The starting design is a 67-residue minibinder of three helices, modelled against immunity protein Imm1 from Saccharothrix. Its third helix lies across the target's strands, while the other two reach neighbouring loops. Every structure and effect described here is a prediction, and none rests on a binding measurement.

Target sequence: MHGLLIYYFSGDNRADEPVTVDSEVALDDVLSEILANPQPHPTVVYAEIRPTIGLPGLPDHQLKFDLDTQHHVGAVHLFGPKDFLEAGVTSGADDTTAWIALPRQTDTWVPSDVTLYIDRDTEFPKEATLQLSLLRELLHEFMRTGKRPICVG

Starting binder: MTFEEALEKFLEVAEYIERIEREEDLSLSELRKRAKEYIRNNFLEKEVPSLLDLLSYYMDIIRIRRR

A model of the two together, with the target as the first chain:
Amino acid sequence: MHGLLIYYFSGDNRADEPVTVDSEVALDDVLSEILANPQPHPTVVYAEIRPTIGLPGLPDHQLKFDLDTQHHVGAVHLFGPKDFLEAGVTSGADDTTAWIALPRQTDTWVPSDVTLYIDRDTEFPKEATLQLSLLRELLHEFMRTGKRPICVG
Amino acid sequence: MTFEEALEKFLEVAEYIERIEREEDLSLSELRKRAKEYIRNNFLEKEVPSLLDLLSYYMDIIRIRRR
Repeated sequence: MHGLLIYYFSGDNRADEPVTVDSEVALDDVLSEILANPQPHPTVVYAEIRPTIGLPGLPDHQLKFDLDTQHHVGAVHLFGPKDFLEAGVTSGADDTTAWIALPRQTDTWVPSDVTLYIDRDTEFPKEATLQLSLLRELLHEFMRTGKRPICVG
Repeated sequence: MTFEEALEKFLEVAEYIERIEREEDLSLSELRKRAKEYIRNNFLEKEVPSLLDLLSYYMDIIRIRRR
């Protein structure tokens, strides 16, 4: 199981030092802390084992998520190279380097007052809203595989 | 373009960002705007979407380091 580096606001940590998780329990503890403490920015996640790219200190990927704790929903943005993909995601015709996770089933109601952010200036589309349980499943899959999760589209 | 090809081209953008960050006292919003303009003016239209994705990623790293 690969460790995750998670940048989020926690006590004295202002999202400038990662919290490392390498177990399902540790990941769930971090998620519980994030749910209990409103985050001023989306949470940034890197898989510890993946290589840096040609500039020292730059990871070759990024997973980023935002949560709405009142409505128990969130959204996930994923960025990385094509070899990041797993068997459940076939090679696409496009050359995109970033993905927004979509639920495979769209029968879930989403409140109109939910706003989720990719960054300060960019909102997730409403169609990308995930139930919290699916977002948790997504993060656990990412920790297990180090690859783009297949539980979402 | 592939992720690796986009990264090679993005090195020029990263150097530009580091230079203006060093020379000017810009907010992150201003820095992002300047970098988007640089990308649109200095690269092929077909390359711009991948470079803008990389810019979003890179601006997160800068945001993290400034905190």

On the binder's third helix, Leu54 and Tyr57 meet target Phe79, Asp60 forms a salt bridge with target Lys64, and Ile64 rests against target Tyr7 and Val44. Phe3 of the first helix also sits by target Phe79, and Arg32 of the second pairs with target Asp119. This design is the first lead, and all mutations are in the binder.

## Positions 3, 33 and 60

What happens on changing Phe3 to Tyr, Lys33 to Arg and Asp60 to Glu? Phe3 touches target Ile53, Asp60, Phe79, Gly80, Pro81 and Thr97. Lys33 has no lasting target contact, and binder Asp60 meets target Gln62 and Lys64.

The variant is expected to enhance affinity and becomes the current lead. Tyr3 hydrogen-bonds to the backbone of target Asp60, while the longer Glu60 keeps the salt bridge and reaches target Val44. Arg33 stays off the interface. The new hydrogen bond may help, but this variant alone cannot apportion credit.

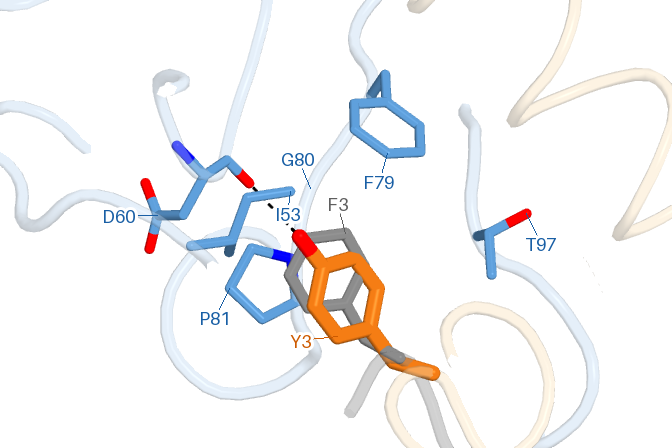
Phe3 to Tyr beside target Ile53, Asp60, Phe79, Gly80, Pro81 and Thr97, with the old side chain gray, the new one orange and target residues blue. In every panel, a dashed line is a polar contact in that particular model; the discussion ignores those that don't recur across predictions.

## Positions 60, 63 and 67

How does the binder respond to Glu60 to Pro, Arg63 to His and Arg67 to Thr? Glu60 pairs with target Lys64, Arg63 grazes target Arg14, Ala15 and Val44, and the terminal Arg67 lies against target Asp16.

These mutations are predicted to impair binding severely. No reliable bound arrangement emerges, so the new contacts are unknown. Proline is a plausible cause, since it removes the charge and lacks the backbone NH that a helix needs for hydrogen bonding.

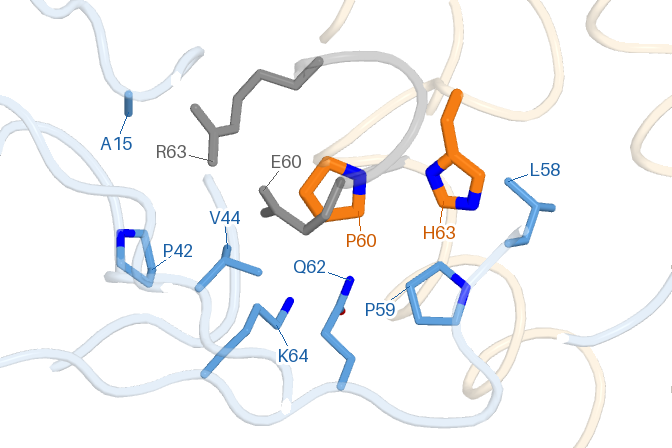
Glu60 to Pro and Arg63 to His, overlaid on the lead's pose near target Ala15, Val44, Gln62 and Lys64.

## Positions 3 and 60

What follows from Tyr3 to Phe with Glu60 to Asp, both returns to starting residues? Tyr3 bonds to the backbone of target Asp60, and Glu60 touches target Val44, Gln62 and Lys64.

The pair is expected to reduce affinity and is dropped. Phe3 keeps the ring contacts without the hydrogen bond, while binder Asp60 keeps the salt bridge but leaves target Gln62. Either loss could contribute.

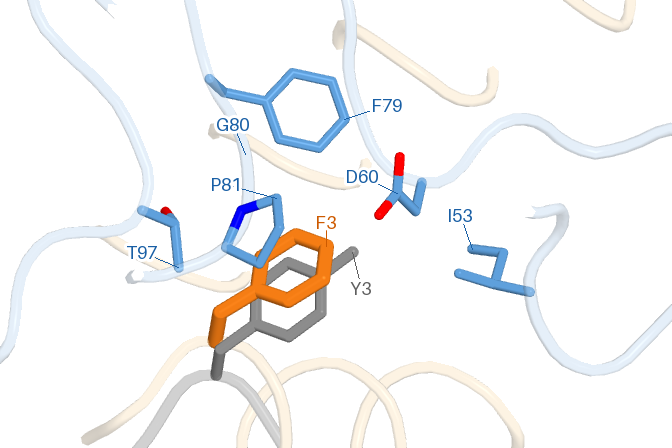
Tyr3 to Phe among target Ile53, Asp60, Phe79, Gly80, Pro81 and Thr97.

## Position 3

And what of Tyr3 to Phe by itself? This removes only the hydroxyl from a ring lying against target Phe79, Gly80, Pro81 and Thr97.

The mutation is predicted to be deleterious. Phenylalanine retains all those neighbours but cannot bond to the backbone of target Asp60. The hydroxyl therefore seems useful in its own right, probably because it satisfies a backbone polar group at the edge of the packed surface.

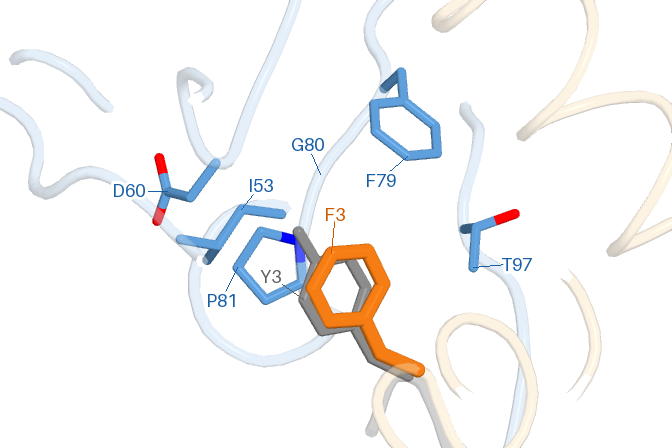
Tyr3 to Phe, with target Asp60, Phe79, Gly80, Pro81 and Thr97.

## Position 32

What does Arg32 to His do on the second helix? The arginine lies against target Asp119 and forms a salt bridge with it.

It is expected to reduce affinity sharply, and the binder can no longer be placed with confidence. Histidine is shorter and mostly uncharged at neutral pH, so it probably cannot maintain the pairing.

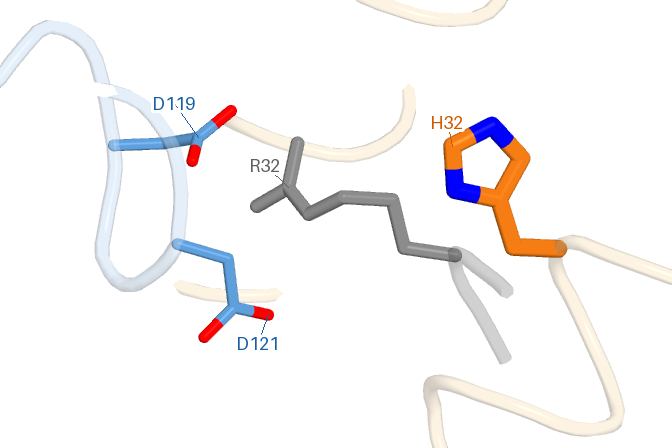
Arg32 to His near target Asp119 and Asp121.

## Position 54

How does Leu54 to Phe fare? The leucine projects from the third helix onto Phe79, in a target strand.

This mutation is predicted to improve binding greatly, and the variant becomes the current lead. Phe54 has the same partner, so no new neighbour explains the gain. A broad aromatic ring likely covers target Phe79 more fully than a branched aliphatic side chain does.

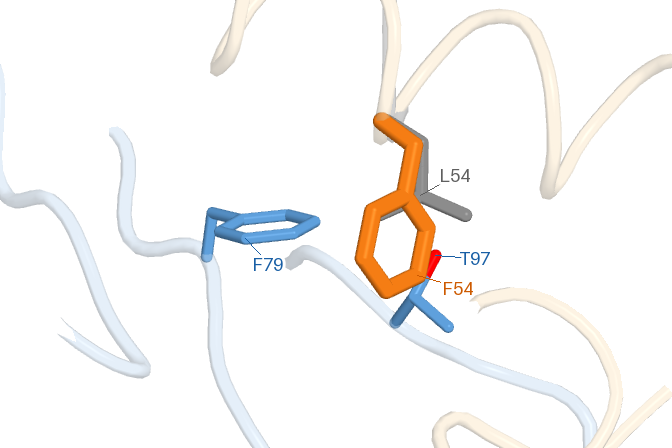
Leu54 to Phe beside target Phe79 and Thr97.

## Positions 3 and 50

What comes of Tyr3 to Asn together with Ser50 to His? Tyr3 supplies its hydrogen bond and ring contacts around target Phe79, whereas Ser50 only brushes target Asp95 and Thr97.

The combination is predicted to be strongly deleterious, leaving no dependable model of the complex. Asparagine may be too small to replace the ring, and histidine may crowd the target loop, but the effects cannot be separated.

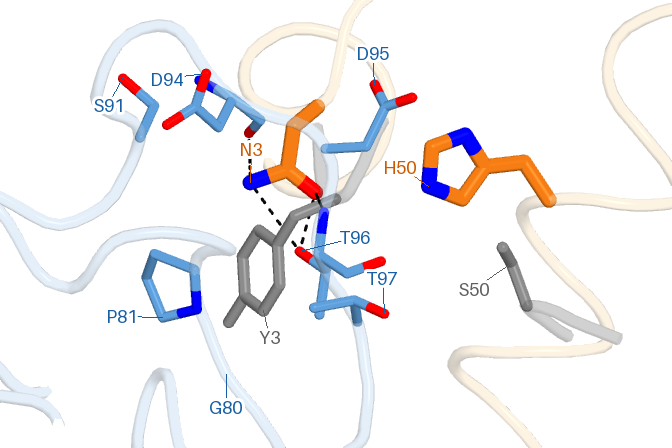
Tyr3 to Asn and Ser50 to His near target Gly80, Pro81, Asp95 and Thr97.

## Positions 60 and 63

What is the effect of Glu60 to Asp with Arg63 to His? Glu60 contacts target Val44, Gln62 and Lys64, while Arg63 skims target Arg14, Ala15 and Val44.

Together they are predicted to be beneficial, and both enter the current lead. Binder Asp60 preserves the salt bridge, and His63 settles against target His41. Nearby, Arg67 gains contact with target Phe9 and a hydrogen bond to the backbone of target Ala15. This end of the binder may sit better, though neither mutation can claim the gain alone.

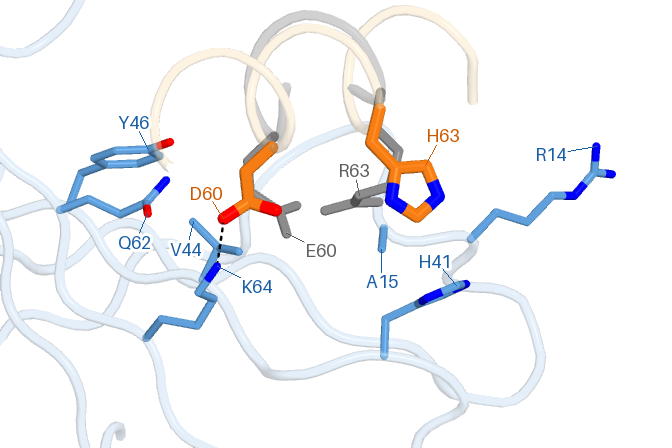
Glu60 to Asp and Arg63 to His with target Ala15, His41, Val44, Gln62 and Lys64.

## Positions 57, 60 and 64

What if the third helix takes Tyr57 to Phe, Asp60 to Glu and Ile64 to Val? Tyr57 hydrogen-bonds to the backbone of target Pro59 and touches target His61, Gln62 and Phe79. Binder Asp60 pairs with target Lys64, and Ile64 covers target Tyr7 and Val44.

Although each change is conservative, the set is expected to reduce affinity greatly, and the binder's placement becomes uncertain. Losing both a hydrogen-bond donor and some hydrophobic bulk is a possible reason.

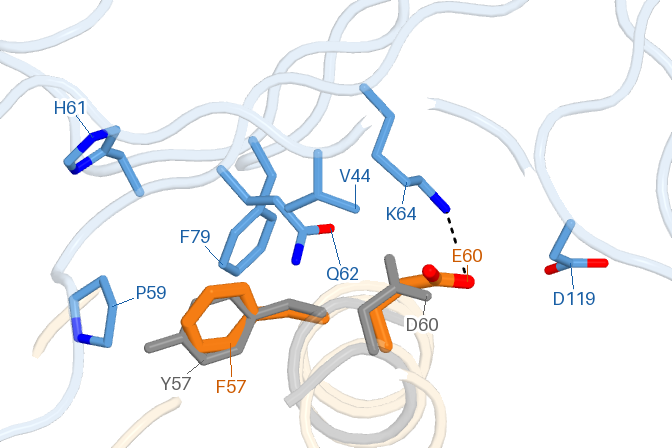
Tyr57 to Phe and Asp60 to Glu near target Pro59, Gln62, Lys64 and Phe79.

## Positions 57 and 58

How do Tyr57 to Trp and Tyr58 to Phe compare with the current lead? Tyr57 bonds to the backbone of target Pro59, and Tyr58 leans on target Leu58.

The exchange is predicted to be neutral and is not kept. Trp57 retains the hydrogen bond and trades target His61 and Gln62 for Ile53 and Leu58, while Phe58 still meets target Leu58. Tryptophan's ring NH can apparently stand in for the hydroxyl at 57, and the hydroxyl at 58 seems dispensable.

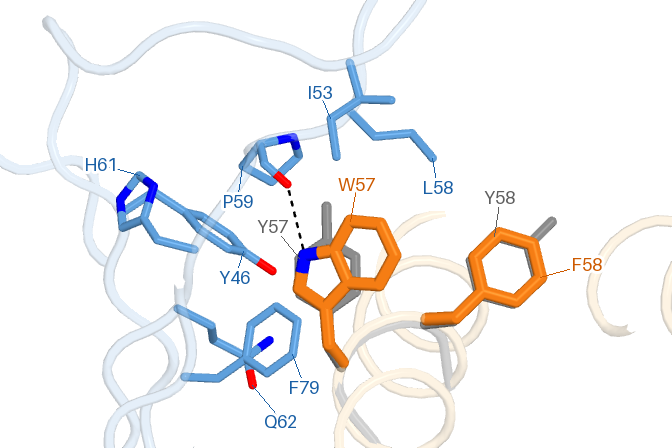
Tyr57 to Trp and Tyr58 to Phe among target Ile53, Leu58, Pro59, His61, Gln62 and Phe79.

## Positions 32 and 54

What results from Arg32 to Lys plus Phe54 to Tyr? Arg32 pairs with target Asp119, and Phe54 rests on target Phe79.

Binding is predicted to be badly impaired, with no trustworthy placement to inspect. Lysine keeps the charge but has less reach, and tyrosine may push a polar group into a hydrophobic contact. Either or both could be responsible.

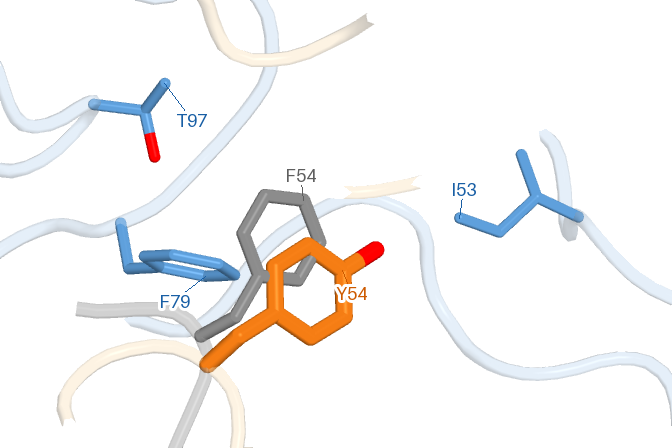
Phe54 to Tyr beside target Ile53, Phe79 and Thr97.

## Positions 32, 50 and 53

Where do Arg32 to Gln, Ser50 to Ala and Asp53 to Glu take the design? Arg32 holds target Asp119, and Ser50 lightly touches target Thr97. Asp53 hydrogen-bonds to that threonine and contacts target Phe79 and Ala98.

The variant is expected to reduce affinity substantially. Gln32 hardly reaches target Asp119, Glu53 bonds to target His77 instead of Thr97, and Ala50 remains peripheral. The missing salt bridge is a likely contributor, consistent with the histidine result at 32.

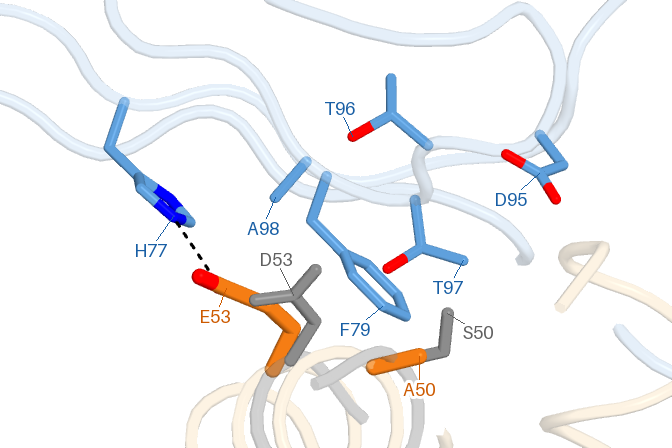
Asp53 to Glu and Ser50 to Ala near target His77, Phe79, Thr97 and Ala98.

## Serine at position 63

What difference does His63 to Ser make? The histidine, near the end of the third helix, lies against target His41.

The mutation is predicted to be neutral, and the current lead keeps histidine. Ser63 has no persistent target contact, suggesting that the ring adds little. The earlier gain may owe more to removing Arg63 or shortening Glu60.

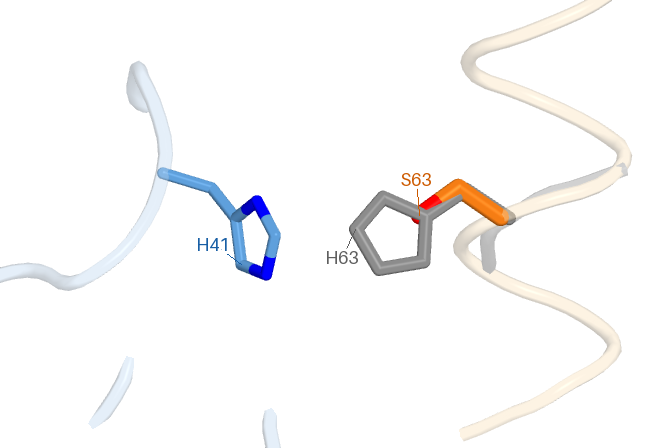
His63 to Ser beside target His41.

## Position 50

How is Ser50 to Arg received? The small serine makes only glancing contact with target Thr97.

The substitution is predicted to be highly deleterious. Arg50 gains hydrogen bonds to target Thr97 and the backbone of target Asp94 and Asp95. Elsewhere, however, Tyr3 leaves target Phe79, Asp53 loses its bond to target Thr97, and Tyr57 loses its packing against target Pro59. The long side chain seems to gain its contacts by unsettling the central interface.

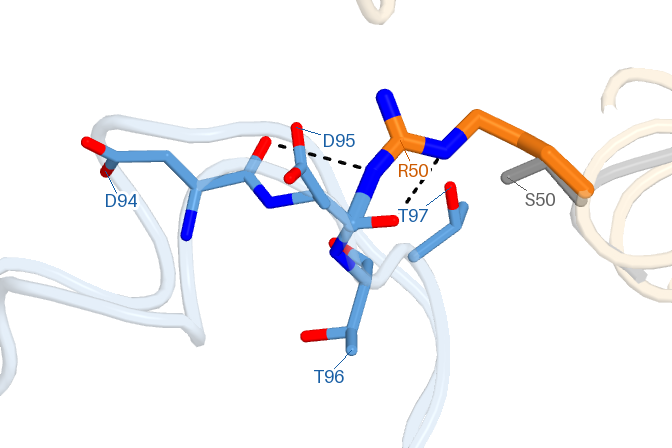
Ser50 to Arg with target Asp94, Asp95, Thr96 and Thr97.

## Position 67

What does Arg67 to Tyr change at the binder's tip? Arg67 touches target Phe9, Ala15 and Asp16 and bonds to the alanine's backbone.

Affinity is expected to be much reduced. Tyr67 keeps only target Phe9, and new polar links from binder Lys36 and Ser56 evidently do not compensate. A flexible, positive side chain probably suits this loop, with its acidic Asp16, better than a ring.

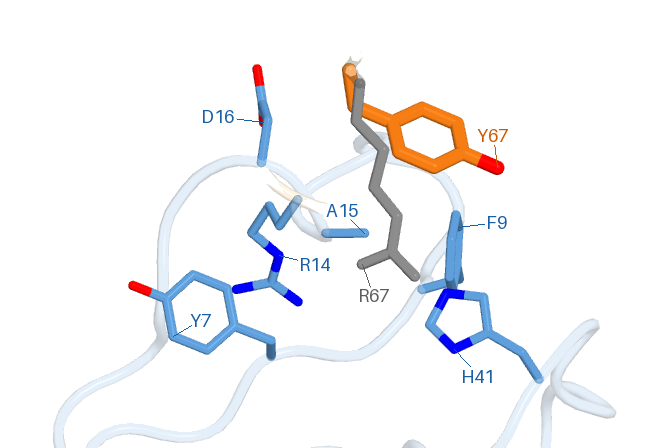
Arg67 to Tyr near target Phe9, Arg14, Ala15 and Asp16.

## Phenylalanine at position 63

What about His63 to Phe? The histidine's polar ring sits against target His41.

This change is predicted to impair binding and is set aside. Phe63 keeps target His41 and adds Phe9, while binder Asp60 loses close packing with target Lys64. Since serine is tolerated, the extra hydrophobic bulk may shift the helix, though the contacts do not settle the cause.

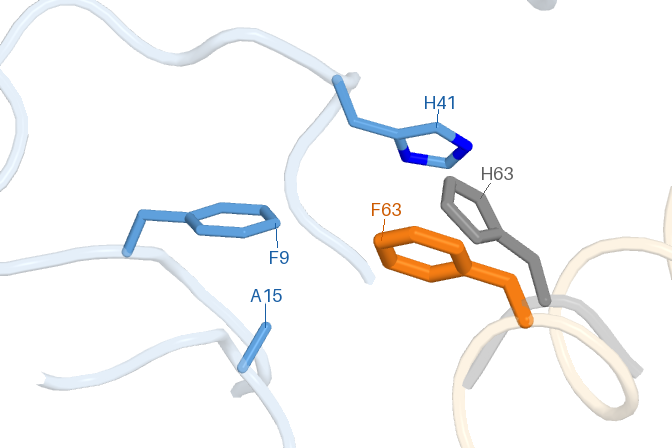
His63 to Phe with target Phe9, Ala15 and His41.

## The resulting design

Which design comes out best? It carries Phe3 to Tyr, Lys33 to Arg, Leu54 to Phe and Arg63 to His, with position 60 back at aspartate. It is predicted to bind far better than the start, with a confidently modelled interface.

Final binder: MTYEEALEKFLEVAEYIERIEREEDLSLSELRRRAKEYIRNNFLEKEVPSLLDFLSYYMDIIHIRRR

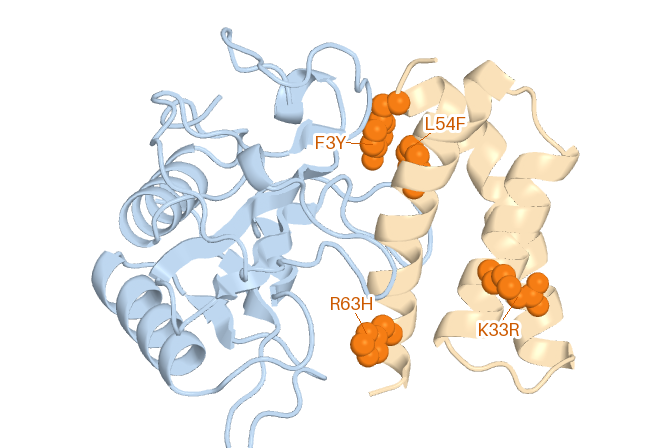
The whole final complex, with the target pale blue, the binder pale orange and side chains that differ from the start as orange spheres.

What does Imm1 want from a binder? The predictions favor aromatic residues around target Phe79: phenylalanine at 54, tyrosine at 3, and tyrosine or possibly tryptophan at 57, with the rings at 3 and 57 hydrogen-bonding to target backbone. Around these, they favor Arg32 facing target Asp119, an acid at 60 facing target Lys64, and Arg67 by target Ala15 and Asp16. Binder Asp53 and Ile64 add a hydrogen bond and hydrophobic cover respectively, though neither is tested alone.

The predictions argue for keeping position 50 small and using histidine or serine rather than phenylalanine at 63. They discourage replacing Arg32 or Arg67, removing the Tyr3 hydroxyl and, less directly, putting proline in the third helix. Extra contacts at the rim appear to be a poor trade when they loosen the centre.